# Nanobody mutations at the interface with a response regulator

The target was a response regulator transcription factor from the Terrabacteria group.

Target sequence: MKLAAVVADLMMYSRIEAVASAAGAGLVRVDTPAELPPPGELDLVLIDWSARHPDWAKAIRGWLGSNTSARVIMFGQHTDLVAHREARAAGLGPMVARSKLISDLARLID

Starting nanobody, numbered sequentially along the chain: QVQLVESGGGLVQPGRSLRLSCAASGYTRPIVYMAWYRQAPGKQRELVASIDFTDETDYADSVKGRFTISRDNGKNTVYLQMNSLKPEDTAVYYCNVQNNNYWGQGTQVTVSS

The two are predicted to dock like this:
Amino acid sequence: MKLAAVVADLMMYSRIEAVASAAGAGLVRVDTPAELPPPGELDLVLIDWSARHPDWAKAIRGWLGSNTSARVIMFGQHTDLVAHREARAAGLGPMVARSKLISDLARLID
Amino acid sequence: QVQLVESGGGLVQPGRSLRLSCAASGYTRPIVYMAWYRQAPGKQRELVASIDFTDETDYADSVKGRFTISRDNGKNTVYLQMNSLKPEDTAVYYCNVQNNNYWGQGTQVTVSS
Repeated sequence: MKLAAVVADLMMYSRIEAVASAAGAGLVRVDTPAELPPPGELDLVLIDWSARHPDWAKAIRGWLGSNTSARVIMFGQHTDLVAHREARAAGLGPMVARSKLISDLARLID
Repeated sequence: QVQLVESGGGLVQPGRSLRLSCAASGYTRPIVYMAWYRQAPGKQRELVASIDFTDETDYADSVKGRFTISRDNGKNTVYLQMNSLKPEDTAVYYCNVQNNNYWGQGTQVTVSS
């Protein structure tokens, strides 16, 4: 199992890292989607949507290409209605709350 | 190899109900996102409903209160319960998982008198 986290917030990264380490999963941290390893090398990508730039939606969809196995989860503040709407408009799915991501992450990575 | 199979479409009168199913196979990891899109002739594909791994749902404004997305406990099948159908719901309905660029064949829904 290999994860990537597009996250600059070190406290959030530390929480993700703790869950990944406990599950024996590999984890890499990058600052932007442009820095992501190829999708064929990853099982799960966690994206801090609160840090998004206007080009992220296109970059993530381009990065995915024809890949069907890499899973993408965006996370942010549950009260940020603009972020939710933009995630939906980007076709990247809903944005999940940070606390919900952390509570459920272990079952997504075994 | 992954496969998406939509079913449950048909021809129905306005005000009636249909239940769509999408069977996803070839996924060895838990599916984190499933959605229904639709495309009417001459229009762009639009999101209808979605459900994520936390069971949070989202709906297009045009279907809120009438459509319900759900999934089974195995997490490989997603459903769309469509109540109070209107002619403007006529479209090919597509399932999408993981928000990737892979699409199934879709299932036709026609709402007509």

All structures and effects described here were computed, and none comes from a binding measurement.

## CDR1 and CDR3 near the target's loops

Serine in place of Pro30, in the nanobody's CDR1, left the modelled interaction about as strong as in the starting design, the initial reference. Both residues hydrogen-bonded to target Arg71 through their backbone, which probably made the side chain secondary. Some contacts rearranged elsewhere, and proline was kept.

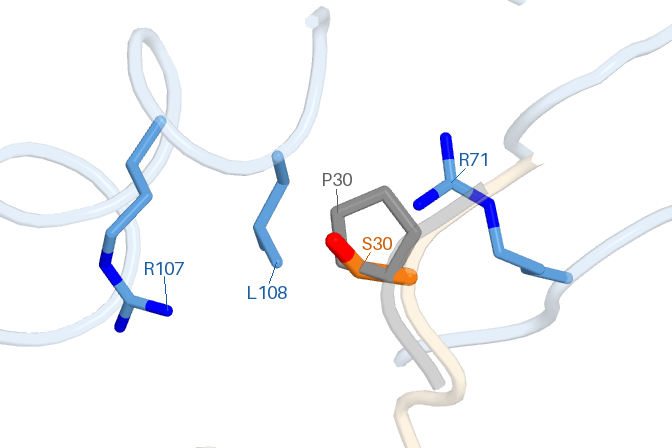
Serine (orange) in place of Pro30 (gray), with target Arg71, Arg107 and Leu108 in blue. Each close-up shows one of several predicted models, with close polar atoms joined by dashes; only those that persist from model to model count as bonds in the text.

Aspartate in place of Tyr33, also in CDR1, had a large negative predicted effect. The tyrosine had rested against target Gly93 and Pro94, whereas the mutant could not be placed reliably on the target. A short, charged side chain was probably a poor substitute for a ring covering this uncharged loop.

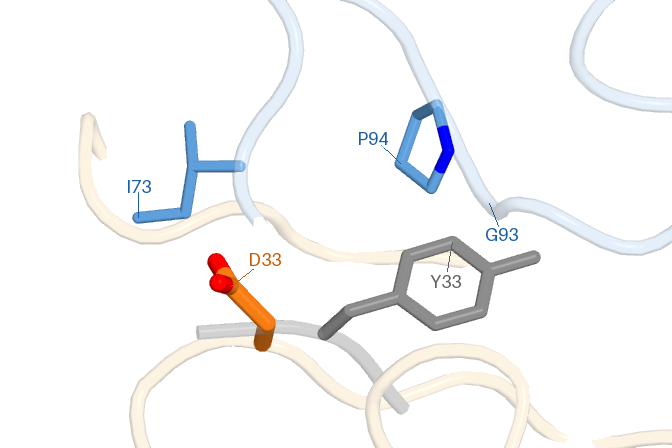
Aspartate in place of Tyr33, with target Ile73, Gly93 and Pro94.

With threonine in place of Asn99 in CDR3, the predicted effect was neutral, and the reference stood. Asparagine had touched target Gly91 and Leu92 and hydrogen-bonded to the Leu92 backbone. Threonine kept only the packing against Leu92, suggesting that the hydrogen bond was dispensable.

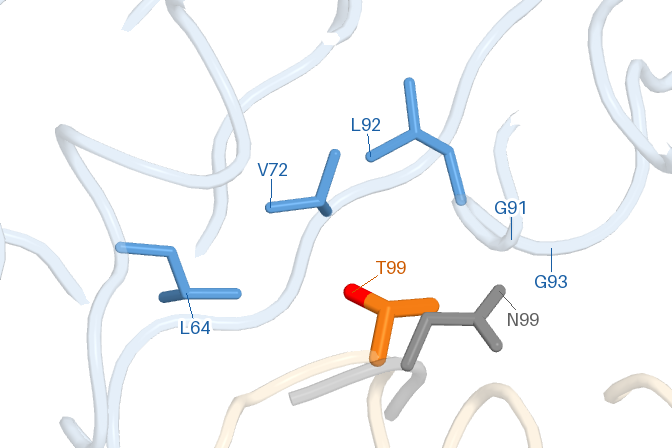
Threonine in place of Asn99, with target Gly91, Leu92 and Gly93.

Leucine in place of Gln98 in CDR3 made the modelled interaction much weaker. Glutamine had lain against target Arg71, but leucine only grazed Gly91. Nanobody Asn100 also lost target Thr68, and Asn101 lost its hydrogen bonds to target Arg61 and Gly65, so the branched, nonpolar side chain may have unsettled the loop.

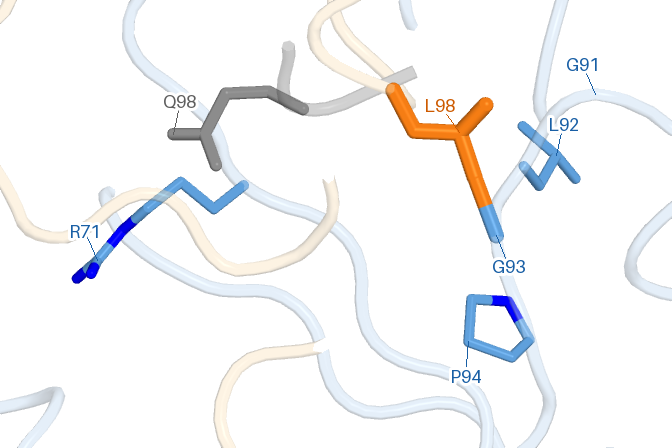
Leucine in place of Gln98, with target Arg71 and Gly91.

## CDR1 around target Arg71, and the far end of CDR3

The predicted effect of threonine in place of Val32 was negative. Both of these similarly shaped residues contacted target Arg71, Ile73 and Leu108. The likely cost lay in bringing a hydroxyl into a largely hydrophobic patch without a hydrogen-bonding partner.

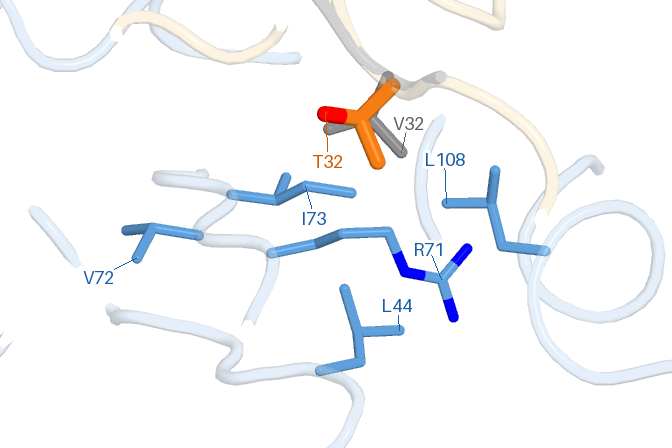
Threonine in place of Val32, with target Arg71, Ile73 and Leu108.

Glycine in place of Arg29 in CDR1 weakened the modelled interaction. The arginine had formed a salt bridge with target Asp43 and contacted target Met1 and Arg71, while glycine only brushed Arg71. Losing these contacts apparently outweighed any relief from separating two positive charges.

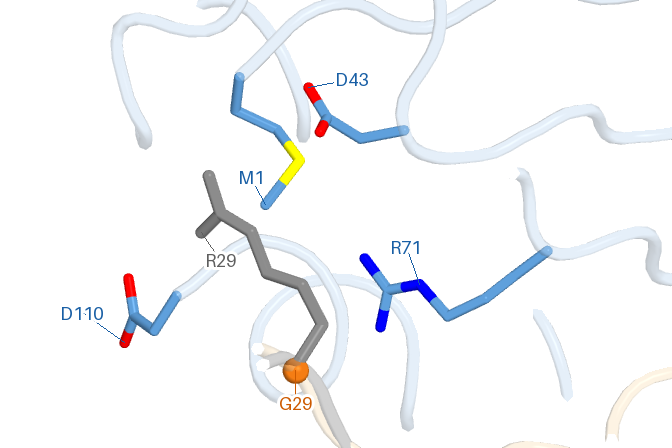
Glycine in place of Arg29, with target Met1, Asp43 and Arg71.

For leucine in place of Tyr27 in CDR1, the predicted effect was negative. Neither residue made more than slight contact with target Thr68, so direct contacts did not explain the result. Nanobody Asn101 lost its hydrogen bonds to target Arg61 and Gly65, hinting that the tyrosine helped support CDR3.

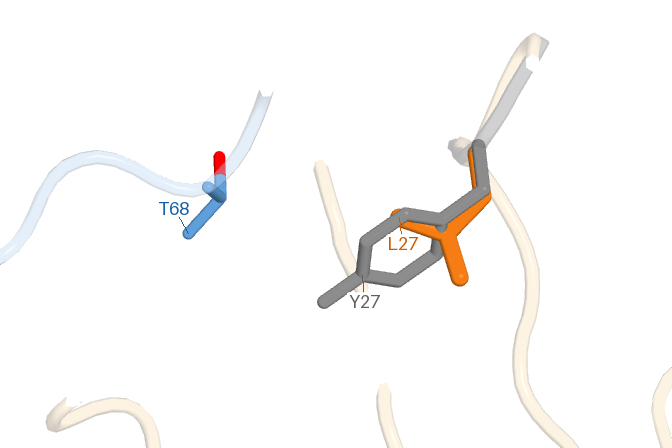
Leucine in place of Tyr27, with target Thr68.

The design with leucine in place of Asn101 in CDR3 had a weaker modelled interaction. Leucine sat against target Gly65 but could not reproduce the asparagine's hydrogen bonds to Arg61 and the Gly65 backbone. Other contacts came and went, but this site appeared to suit a polar side chain. The starting design remained the reference.

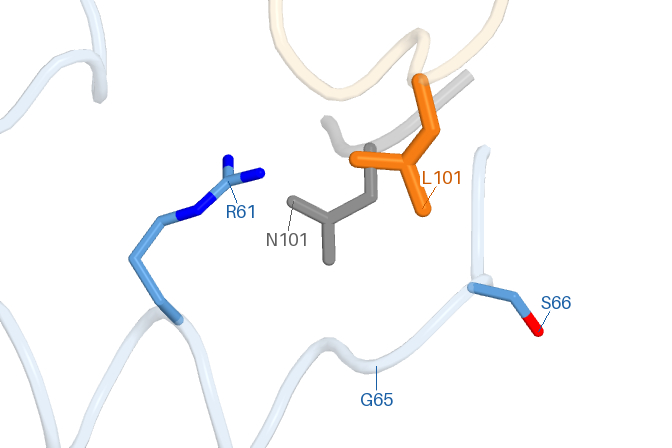
Leucine in place of Asn101, with target Arg61 and Gly65.

## CDR2 and the tip of CDR3

Tyrosine in place of Asp58 in CDR2 strengthened the modelled interaction, and this design became the reference. Aspartate had formed a salt bridge with target Arg88, and tyrosine kept the contact without the charge pairing. An aromatic ring can lie along an arginine and attract its positive charge, which may have been worth more than a salt bridge competing with water.

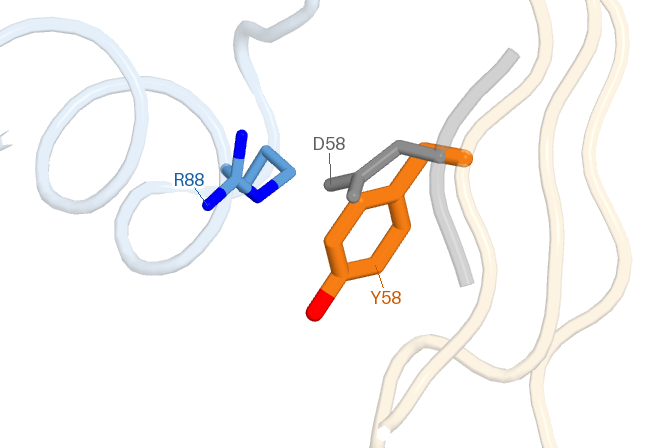
Tyrosine in place of Asp58, with target Arg88.

Glutamate in place of Asn99 had a strongly negative predicted effect. In the new reference, asparagine hydrogen-bonded to the backbone of target Leu92 and Gly93, and through its own backbone to target Arg61. Glutamate held no stable contact, and the nanobody shifted on the target. A longer, charged side chain probably fitted poorly beside the loop's backbone carbonyls.

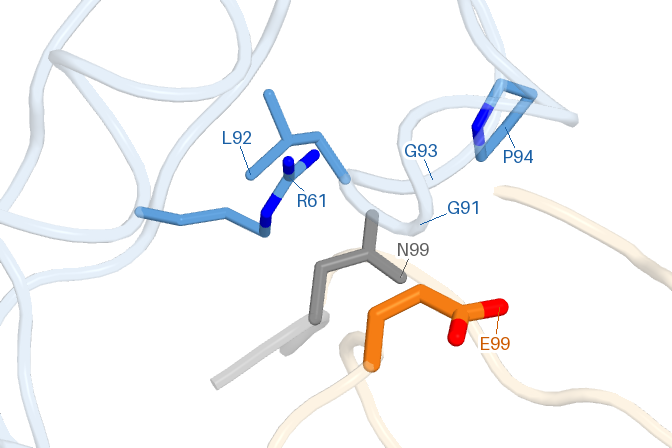
Glutamate in place of Asn99, with target Arg61, Gly91, Leu92 and Gly93.

The modelled interaction was essentially unchanged by leucine in place of Thr54 in CDR2. Threonine had touched target Lys100, and leucine reached Val96 and Asp104 as well. The wider contact brought no evident benefit, perhaps because much of it was with charged residues, and threonine stayed.

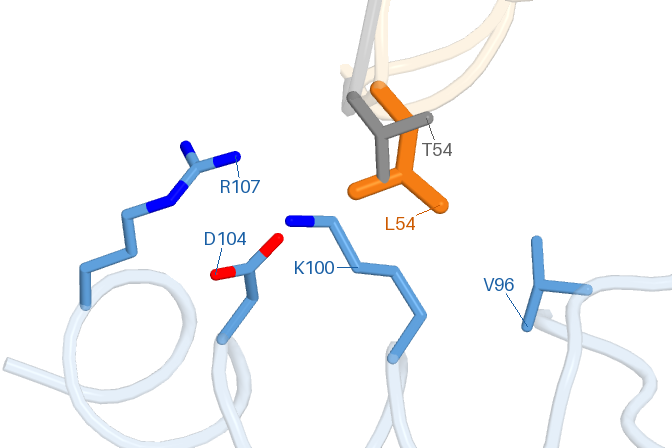
Leucine in place of Thr54, with target Val96, Lys100 and Asp104.

Histidine in place of Phe53 in CDR2 gave a weaker modelled interaction. Phenylalanine had nestled among target Ile73, Val96, Asp104 and Leu108, with its backbone hydrogen-bonded to Arg107. Histidine gained a hydrogen bond to Asp104 but lost Ile73, Val96 and Arg107, suggesting that hydrophobic packing mattered more here.

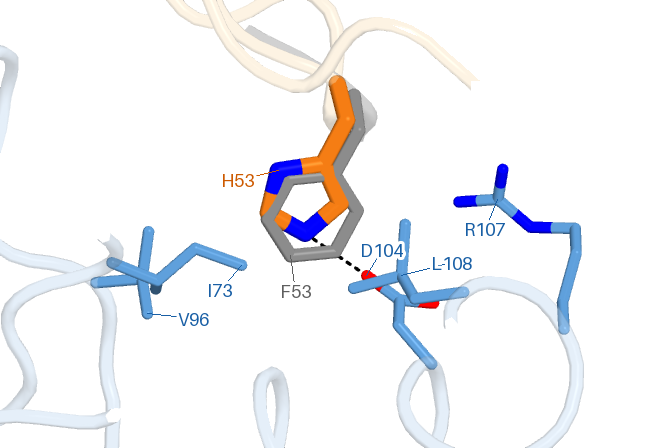
Histidine in place of Phe53, with target Ile73, Val96, Asp104, Arg107 and Leu108.

With serine in place of Asp52, the predicted effect was negative. Aspartate had sat against target Pro94, which the smaller serine scarcely reached. Neighboring Phe53 also lost target Val96, so Asp52 may have helped position CDR2.

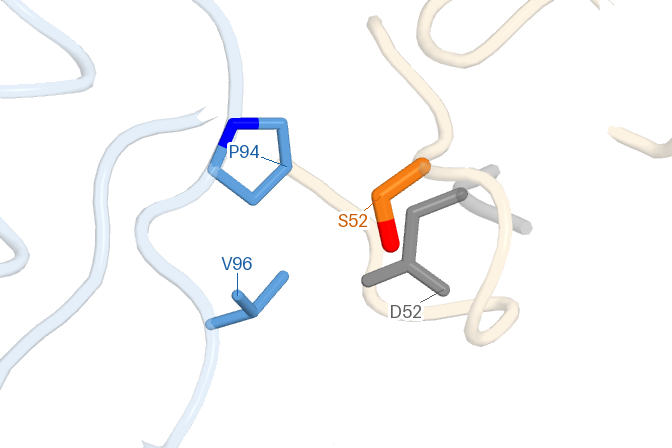
Serine in place of Asp52, with target Pro94 and Val96.

## CDR1 at target Asp110, and the CDR3 loop

A design combining histidine in place of Arg29, serine in place of Pro30 and asparagine in place of Gln98 had a positive predicted effect and became the reference. His29 kept the contacts with target Met1 and Arg71 and exchanged the Asp43 salt bridge for hydrogen bonds to Asp43 and Asp110. Ser30 also hydrogen-bonded to target Asp110, while Asn98 retained only slight contact with Arg71. Engaging Asp110 was a plausible source of the gain, but no single mutation could be credited, and Ser30 alone had earlier been neutral.

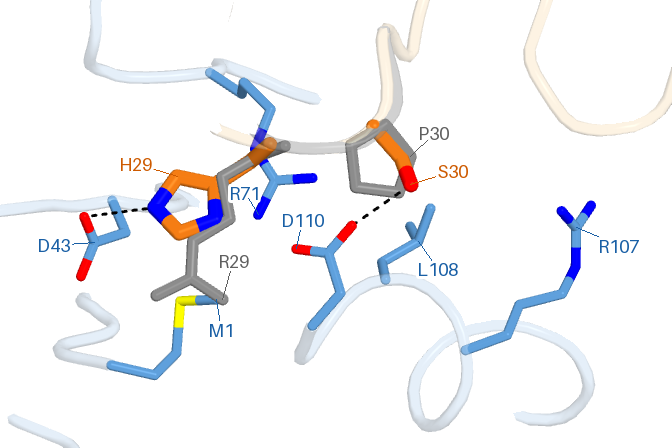
Histidine in place of Arg29 and serine in place of Pro30, with target Met1, Asp43, Arg71 and Asp110.

Leucine in place of Asn100 in CDR3 left the modelled interaction much weaker. Both residues contacted target Thr68, so the local contacts gave no explanation. In CDR1, however, His29 lost target Asp110 and Ser30 lost its backbone hydrogen bond to it, suggesting that the disturbance spread between loops.

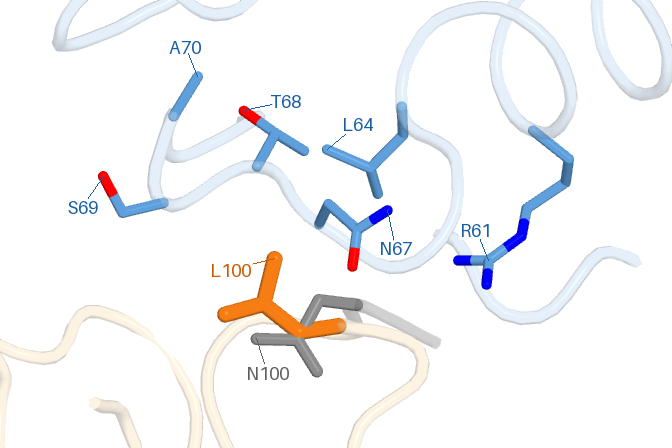
Leucine in place of Asn100, with target Thr68 and its neighbors.

With glycine in place of Asn99, the modelled interaction grew stronger, and this design became the reference. The backbone hydrogen bond to target Arg61 survived, while the contacts with Gly91, Leu92 and Gly93 disappeared. Lost contacts could not themselves explain a gain, but glycine may have relieved crowding or allowed a more comfortable turn.

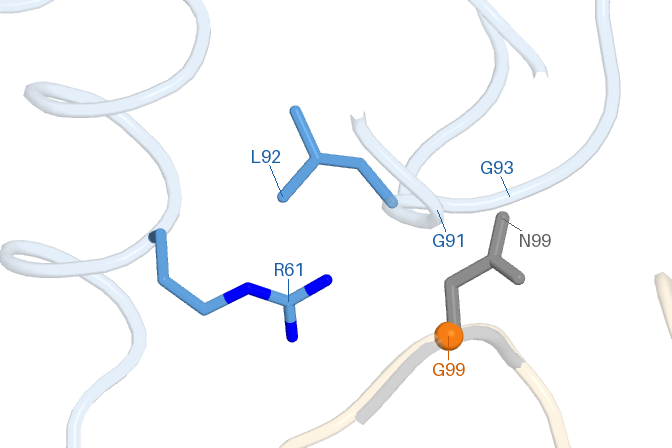
Glycine in place of Asn99, with target Arg61, Gly91, Leu92 and Gly93.

The predicted effect of glutamate in place of Gly99 was large and negative. Glutamate kept the backbone bond to target Arg61 and added contacts with Gly91, Leu92 and Gly93, but CDR1 lost hydrogen bonds to target Asp110. As with the earlier glutamate, bulk and charge seemed poorly accommodated here.

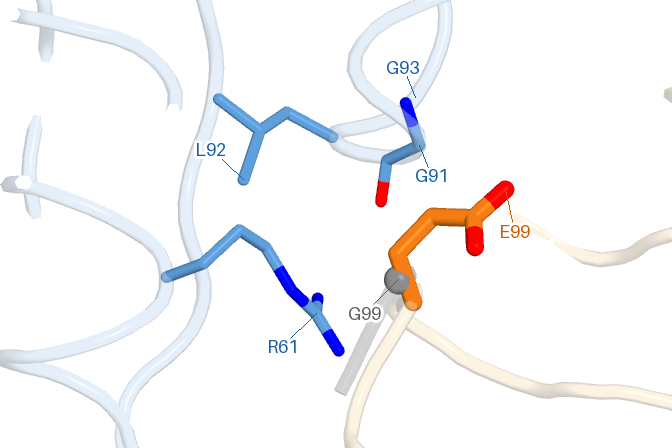
Glutamate in place of Gly99, with target Arg61, Gly91, Leu92 and Gly93.

Together, aspartate in place of Tyr27, serine in place of Asn98 and phenylalanine in place of Tyr102 made the modelled interaction far weaker. In the reference, Tyr102 had rested against target Thr68, Tyr27 had grazed it, and Asn98 had lightly touched target Arg71, Leu92 and Gly93. The mutant yielded no trustworthy binding arrangement, so the loss could not be traced to a particular contact or mutation, and none of the three was kept.

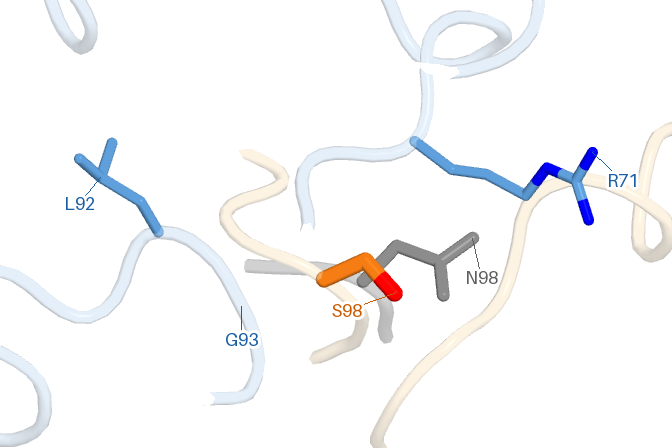
Serine in place of Asn98, laid onto the reference's pose, with target Arg71, Leu92 and Gly93.

## The resulting interface

The best design carried His29, Ser30, Tyr58, Asn98 and Gly99. Its modelled interaction was much stronger than that of the starting design, and its interface was predicted with confidence.

Final sequence: QVQLVESGGGLVQPGRSLRLSCAASGYTHSIVYMAWYRQAPGKQRELVASIDFTDETYYADSVKGRFTISRDNGKNTVYLQMNSLKPEDTAVYYCNVNGNNYWGQGTQVTVSS

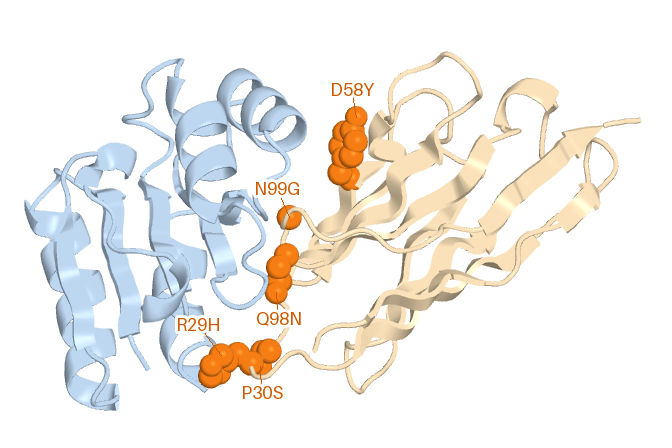
The whole final complex, with the target in pale blue, the nanobody in pale orange and side chains that differ from the start as orange spheres.

The predictions favored nonpolar side chains over the target's hydrophobic patch, with nanobody Val32 against Ile73, and Phe53 against Ile73, Val96 and Leu108. They also favored aromatic rings at position 33, over target Gly93 and Pro94, and at position 58, against target Arg88, with Asp52 retained beside Pro94. At target Asp43 and Asp110, the preferred arrangement was hydrogen bonding from His29 and Ser30, although these arrived together with Asn98. In CDR3, the predictions favored glycine at 99, whose backbone bonded to target Arg61, and asparagine at 100 and 101, facing target Thr68, Arg61 and Gly65.

The changes to avoid, by the same predictions, were acidic residues at 33 and 99, more polar residues at 32 and 53, smaller side chains such as glycine at 29 or serine at 52, and leucine at 27, 98, 100 or 101. Additional contact, as from leucine at 54 or glutamate at 99, was not in itself enough to strengthen the modelled interaction.